The target is an RNA polymerase sigma factor 70 region 4 type 2 domain-containing protein from Oscillospiraceae.

Target sequence: MKHTVCIEDTTEQGETPSPEQLLFEQYDQLDRERFVNLLLEGINTCLSEPQRRRLLKYYFEGQTQEEIAQSENVAHQNVAESLWRAKENLRKFFKKAML

Starting binder: MREKLKKIYEKIKEQQISESPKKVYINVVAVNIGAHILVEGMEEEEQERFLRRFIKKQFPNIDEETVEEWIDYLLEELQ

Structure prediction before any mutation:
């Protein structure tokens, strides 16, 4: 007579997931179209006008930071800071939307 | 830099034959922006692992050579 096989409890006792693992798990629930739409929403709602303009020039138009700075007659550092702030604002937007 | 991205985009466009070029371009741009905002603060090896999964999810039909070229481009842009 075969005895009953113990059902093993698979509840993980263990290591805290890495930041990569946590973010990927939340991202994995989004499909491509939802990701794109969420990103576009963030671009339209959480950036200042200069941040949005420069992000669009850099990523959609493919301008370098120096080209953007020259076309807007500002220092390269101002463009770099605007792009950094734009990405930080989008990052905050994504964290909020994905929770 | 822009020339390297163009070459990557052209390879992706060839591999996504069922989608319009405009849709492919928007999705490539979205990956470029998303990559930079999602991997912030990770170690480089973690960034590479995340980007590989992220790109393949966004473009399931993309070949491995193009994925690795794209990751190299994105990591260089983070400097």
């Amino acid at each position: 007579m075969k005895h009953t096989v113990c059902i093993e409890d698979t509840t993980e006792q263990g290591e805290t997931p890495s930041p990569e693992q946590l973010l990927f798990e939340q991202y994995d629930q989004l499909d491509r179209e939802r990701f794109v739409n969420l990103l576009l929403e963030g671009i339209n709602t959480c950036l200042s006008e200069p941040q949005r303009r420069r992000l669009l020039k850099y990523y959609f138009e493919g301008q370098t930071q120096e080209e953007i700075a020259q076309s807007e007659n500002v220092a390269h550092q101002n463009v770099a800071e605007s792009l950094w702030r734009a990405k930080e604002n989008l990052r905050k937007f994504f964290k909020k939307a994905m929770l | 830099m822009r020339e390297k991205l163009k070459k990557i985009y052209e390879k992706i466009k060839e591999q996504q034959i069922s989608e319009s070029p405009k849709k492919v371009y928007i999705n490539v741009v979205a990956v470029n922006i998303g990559a930079h905002i999602l991997v912030e603060g990770m170690e480089e090896e973690e960034q590479e692992r995340f980007l590989r999964r992220f790109i393949k999810k966004q473009f399931p039909n993309i070949d491995e050579e193009t994925v690795e070229e794209w990751i190299d481009y994105l990591l260089e842009e983070l400097q």

All structures here are computer models, and binding effects are predicted from their interfaces rather than measured.

## Positions 37 and 46

Is I37R+E46D a gain-of-affinity change? No, predicted affinity falls sharply. In the binder's second helix, Ile37 lies against target Lys87, Leu90, Arg91 and Phe94, while third-helix Glu46 sits near the like-charged target Glu20. The variant cannot be placed reliably. Arginine may clash with that partly greasy, partly positive patch, but neither swap is isolated.

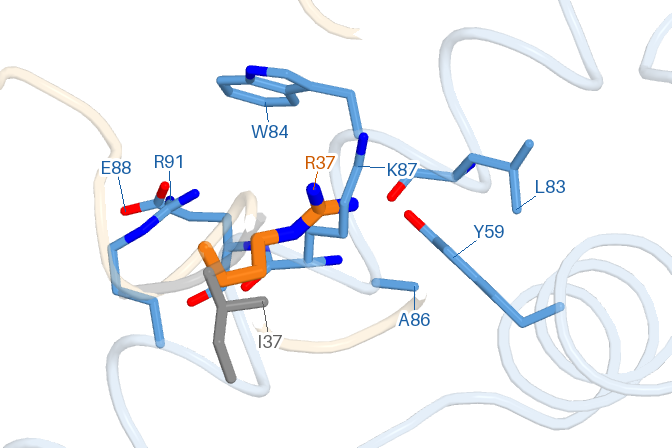
I37R overlaid on the earlier pose near target Lys87 and Arg91, with the old side chain gray, the new orange and the target blue. Here and below, any dashes link polar atoms that lie close in one sampled model; the discussion ignores those that don't recur across predictions.

## Position 46

Does E46Q make a better binder? No, it is predicted to be about the same. Glutamine still touches target Glu20 without the charge repulsion, which suggests that repulsion costs little. The starting design remains the current lead.

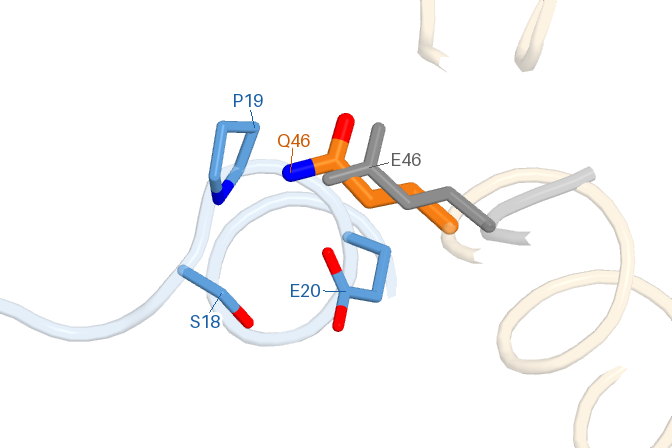
E46Q beside target Pro19 and Glu20.

## Positions 37 and 49

How does I37K+R49D alter recognition of the target? Predicted recognition worsens greatly, and no dependable pose emerges. Binder position 37 again turns positive, while third-helix Arg49, formerly salt-bridged to target Glu20, turns negative. Either could introduce repulsion.

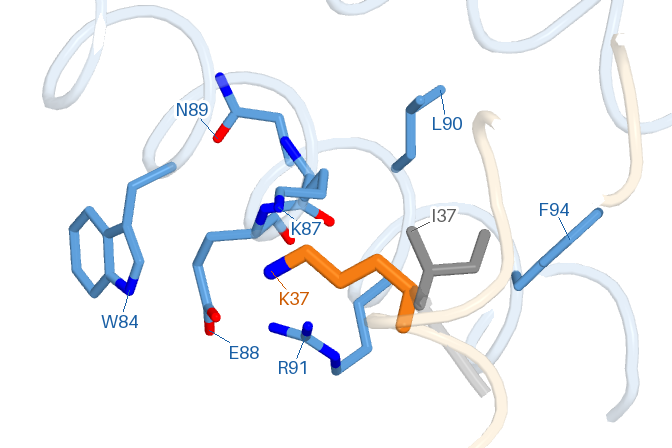
I37K overlaid on the earlier pose near target Lys87, Leu90, Arg91 and Phe94.

## Position 2

Does R2Q gain affinity? No, it lowers predicted affinity. In the binder's opening loop, glutamine touches target Gly62 and hydrogen-bonds to its backbone just as arginine does, so the local contacts leave the drop unexplained.

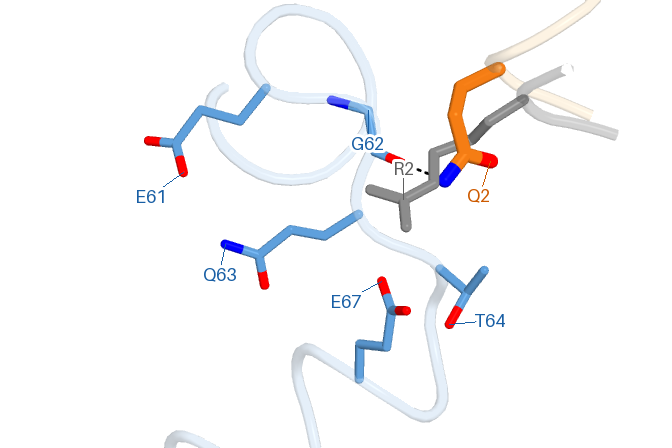
R2Q near target Glu61, Gly62 and Gln63.

## Positions 36 and 42

Does H36N+M42A improve the binder? No, the prediction hardly moves. In the binder's second helix, His36 hydrogen-bonds to target Tyr59, whereas asparagine bonds to target Lys87. Shortening loop residue Met42 nearly removes its contact with target Glu20. The pair is tolerated but not kept.

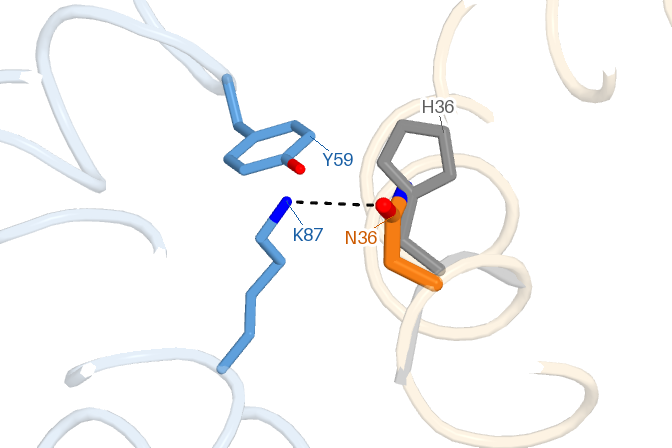
H36N with target Tyr59 and Lys87.

## Position 54

What does F54M do to recognition? Predicted recognition improves, and this variant becomes the current lead. Phe54, in the binder's third helix, contacts target Tyr27 and Phe35; methionine keeps only Tyr27, which binder Leu38 now also reaches. A non-aromatic chain may settle more easily among these rings.

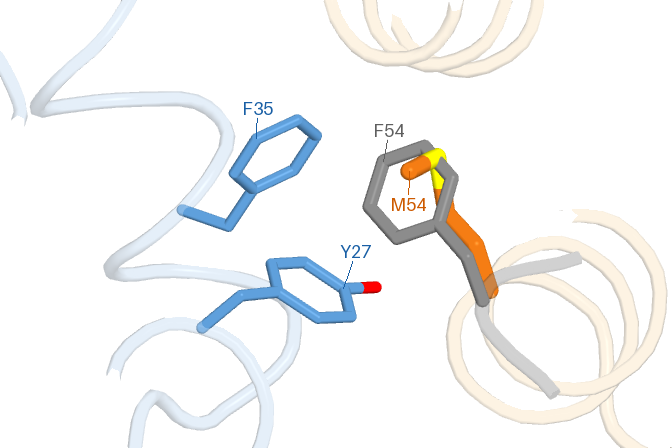
F54M with target Tyr27 and Phe35.

## Position 57

Is K57D a gain-of-affinity swap? No, modelled affinity declines. Third-helix Lys57 rests on target Tyr27 and hydrogen-bonds to the backbone of target Asp28 and Leu30. Aspartate loses those bonds and only grazes the surface, probably because it is short and cannot donate to backbone carbonyls.

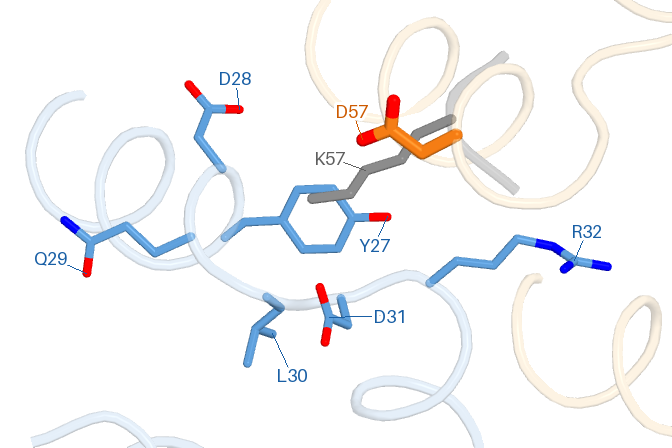
K57D near target Tyr27, Asp28 and Leu30.

## Position 29

Does V29L yield a better binder? No, a worse one is predicted. Second-helix Val29 nestles against target Tyr59 and Phe60, but leucine retains only Phe60. Both are hydrophobic, so valine's compact shape seems to matter.

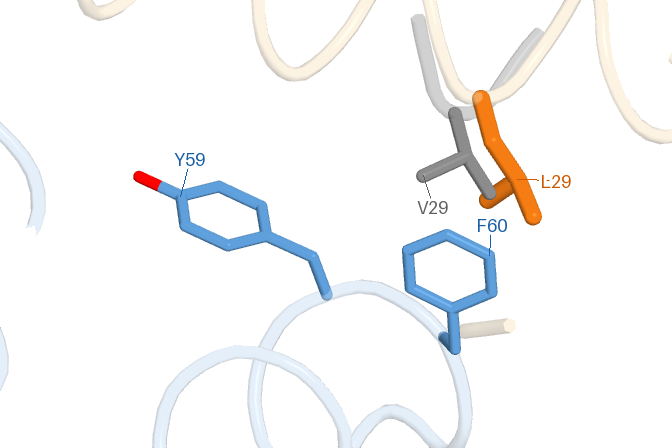
V29L with target Tyr59 and Phe60.

## Positions 50 and 70

How does F50M+W70L affect recognition? It improves in the model, and both swaps join the current lead. Binder position 50, in the third helix, still contacts target Phe24, and fourth-helix position 70 makes no lasting target contact before or after. Binder Met1 gains a backbone hydrogen bond with target Phe60, perhaps through a small shift in fit. Neither swap can be credited alone.

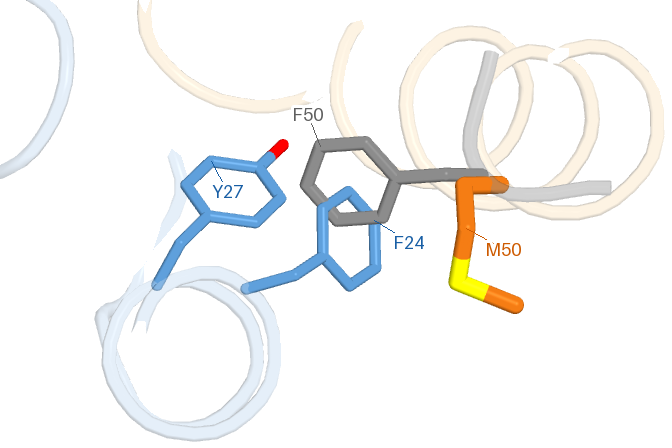
F50M with target Phe24 and Tyr27.

## Positions 23 and 58

Does K23Y+Q58L raise affinity? No, predicted affinity is essentially unchanged, and the current lead stands. Second-helix position 23 trades a salt bridge with target Glu33 for packing against target Arg32. At third-helix position 58, leucine gives up the hydrogen bond to target Tyr27 but keeps the backbone bond to target Arg32 and contact with target Phe35. Gains and losses may cancel.

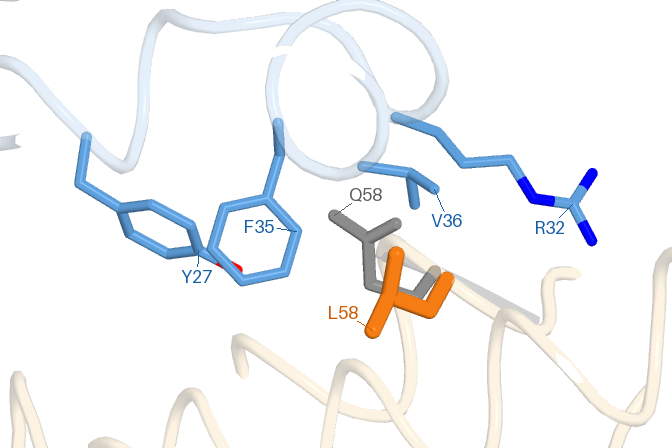
Q58L among target Tyr27, Arg32 and Phe35.

## Position 54 again

Does M54L make the binder better? No, it is predicted to be much the same, so methionine stays. Both side chains lie against target Phe24 and Tyr27, suggesting that either aliphatic shape suits this site.

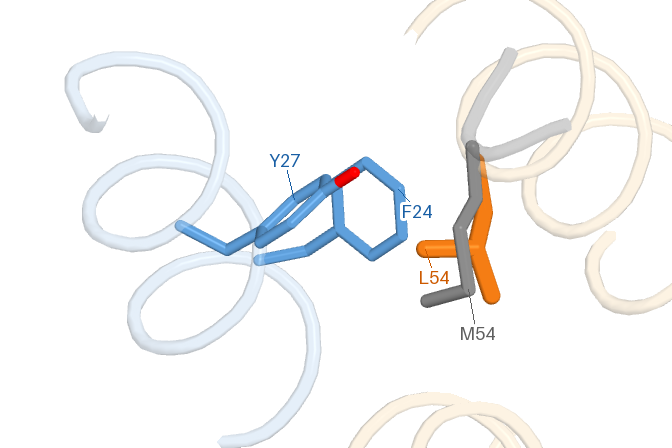
M54L with target Phe24 and Tyr27.

## Position 77

How does E77K change recognition? Predicted recognition worsens. Glu77, in the binder's fourth helix, hydrogen-bonds to target Tyr58, while lysine finds no stable partner. Binder Met1 also loses its bond to target Phe60. The glutamate may help secure this edge of the interface.

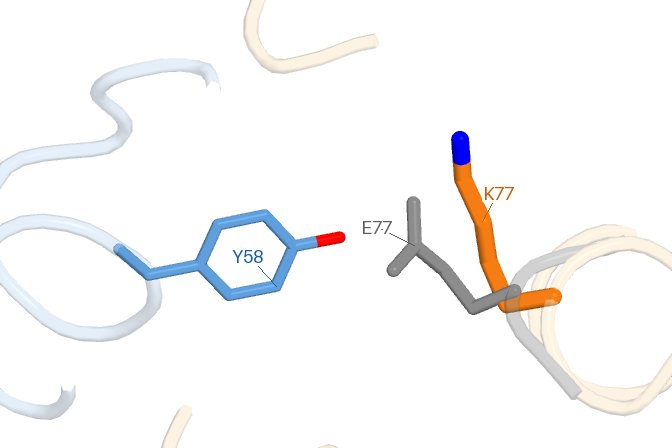
E77K near target Tyr58.

## Positions 2 and 58

Is R2A+Q58R a gain-of-affinity change? No, computed affinity drops. Binder Ala2 only brushes target Gly62, and the Met1 backbone bond disappears. Binder Arg58 gains a salt bridge with target Asp28 and bonds to the backbone of target Tyr27. Given R2Q, losing Arg2 is a plausible cause, though the pairing leaves this open.

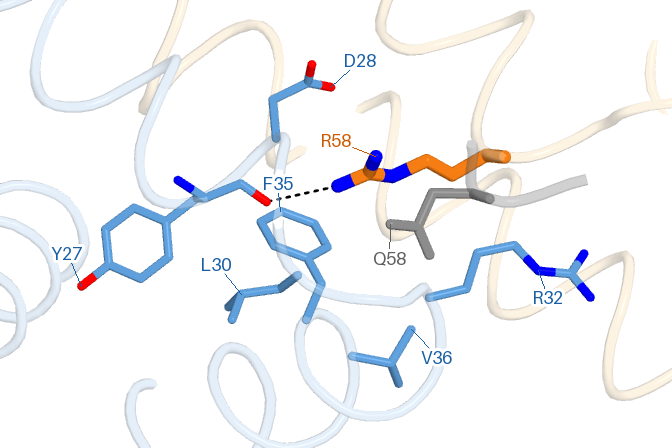
Q58R near target Tyr27, Asp28 and Arg32.

## Position 30

Does A30W produce a better binder? No, a far worse one is predicted. Second-helix Ala30 touches target Val36; tryptophan additionally reaches target Leu39, Leu40, Ile43 and Phe60. More contact need not mean a better fit: the bulky ring probably crowds the site, and binder Lys57 loses contacts farther away.

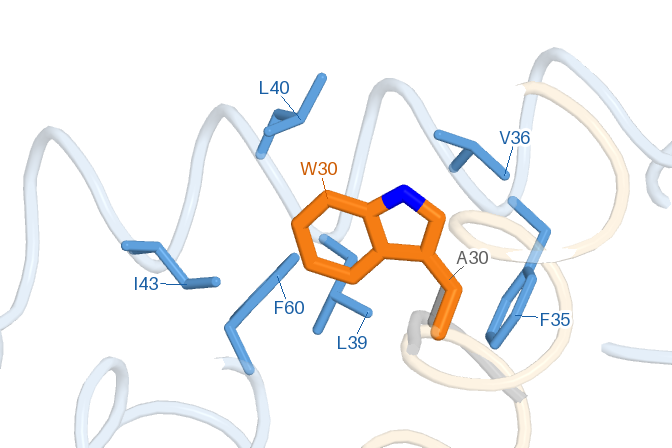
A30W among target Val36, Leu39, Leu40, Ile43 and Phe60.

## Position 33

What does I33T do to recognition? It worsens in the model. In the binder's second helix, threonine touches target Leu39 and Tyr59 as isoleucine does, but binder Val29 and Asn32 lose contact with that tyrosine. A smaller, polar side chain likely fills this hydrophobic spot less well.

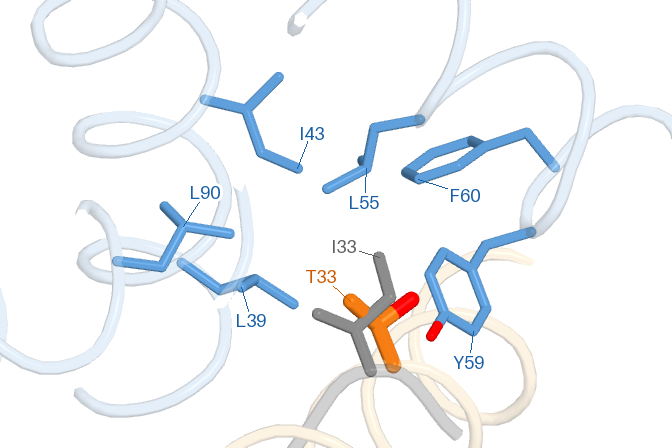
I33T with target Leu39 and Tyr59.

## Position 50

Is M50H a gain-of-affinity swap? Yes, predicted affinity improves, making this the current lead. Binder His50 contacts target Phe24 just as methionine does, while binder Glu46 and Lys57 shed some interactions. A small polar ring may suit the spot, but the contacts do not explain the gain.

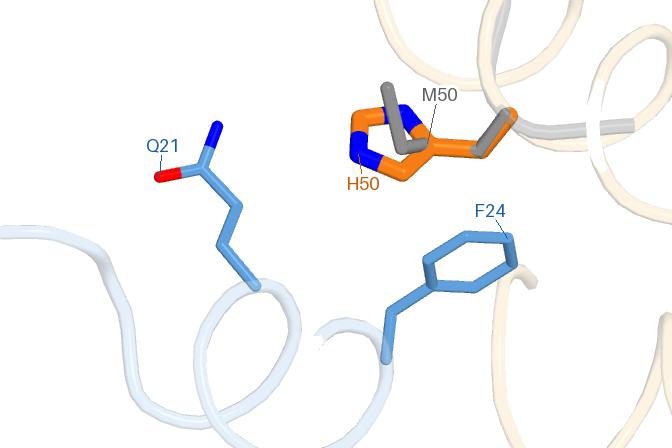
M50H near target Gln21 and Phe24.

## Positions 37 and 58

Does I37D+Q58W make a better binder? No, it is predicted to be much worse. Binder Asp37 forms a salt bridge with target Arg91 but abandons target Lys87, Leu90 and Phe94. Binder Trp58 adds packing on target Phe35 and Val36 yet loses the hydrogen bond to target Tyr27. Every variant with a charge at position 37 fares badly, which implicates the loss of isoleucine, although each carries another swap.

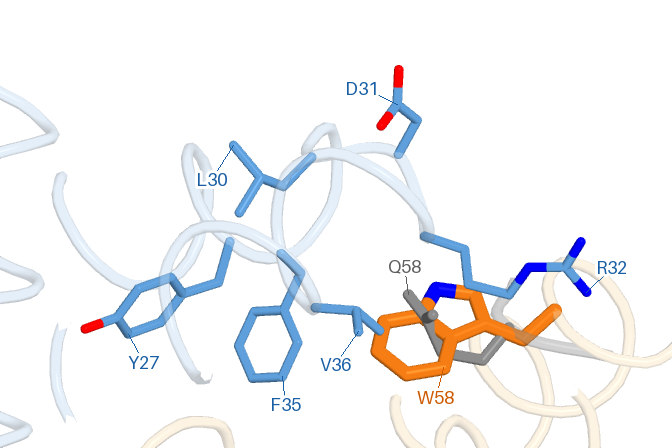
Q58W among target Tyr27, Arg32, Phe35 and Val36.

## The resulting design

The best design carries F50H+F54M+W70L. It is predicted to bind far better than the starting design, with a confidently modelled interface.

Final binder: MREKLKKIYEKIKEQQISESPKKVYINVVAVNIGAHILVEGMEEEEQERHLRRMIKKQFPNIDEETVEELIDYLLEELQ

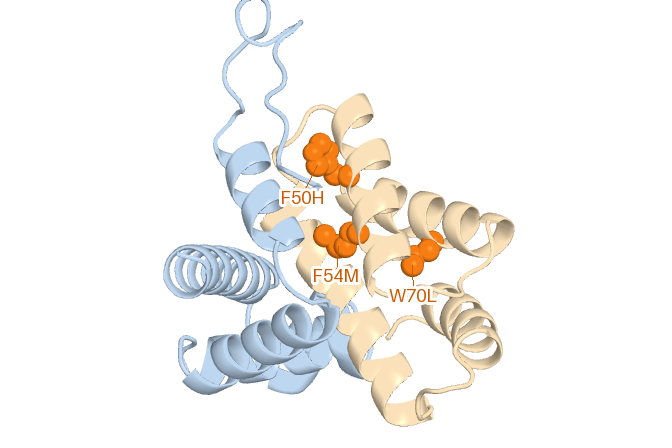
The final complex, with the target pale blue, the binder pale orange and the changed side chains as orange spheres.

## What the target wants

The predictions favor closely fitted hydrophobic residues along the binder's second helix: compact Val29 against target Tyr59 and Phe60, small Ala30 against target Val36, Ile33 against target Leu39 and Tyr59, and probably Ile37 against target Leu90 and Phe94. In the third helix, they favor histidine at position 50 beside target Phe24, and methionine or leucine at position 54 against target Phe24 and Tyr27.

Around this core, they favor keeping binder Arg2 near target Gly62, binder Lys57 reaching the target backbone at Asp28 and Leu30, and binder Glu77 bonded to target Tyr58. Binder position 46 accepts glutamine, and positions 23, 36, 42 and 58 tolerate the paired swaps H36N+M42A and K23Y+Q58L.

The models argue against extra bulk at binder positions 29 and 30, a small polar residue at 33, charge reversal at 57 or 77 and, with less certainty about the cause, a charge at 37.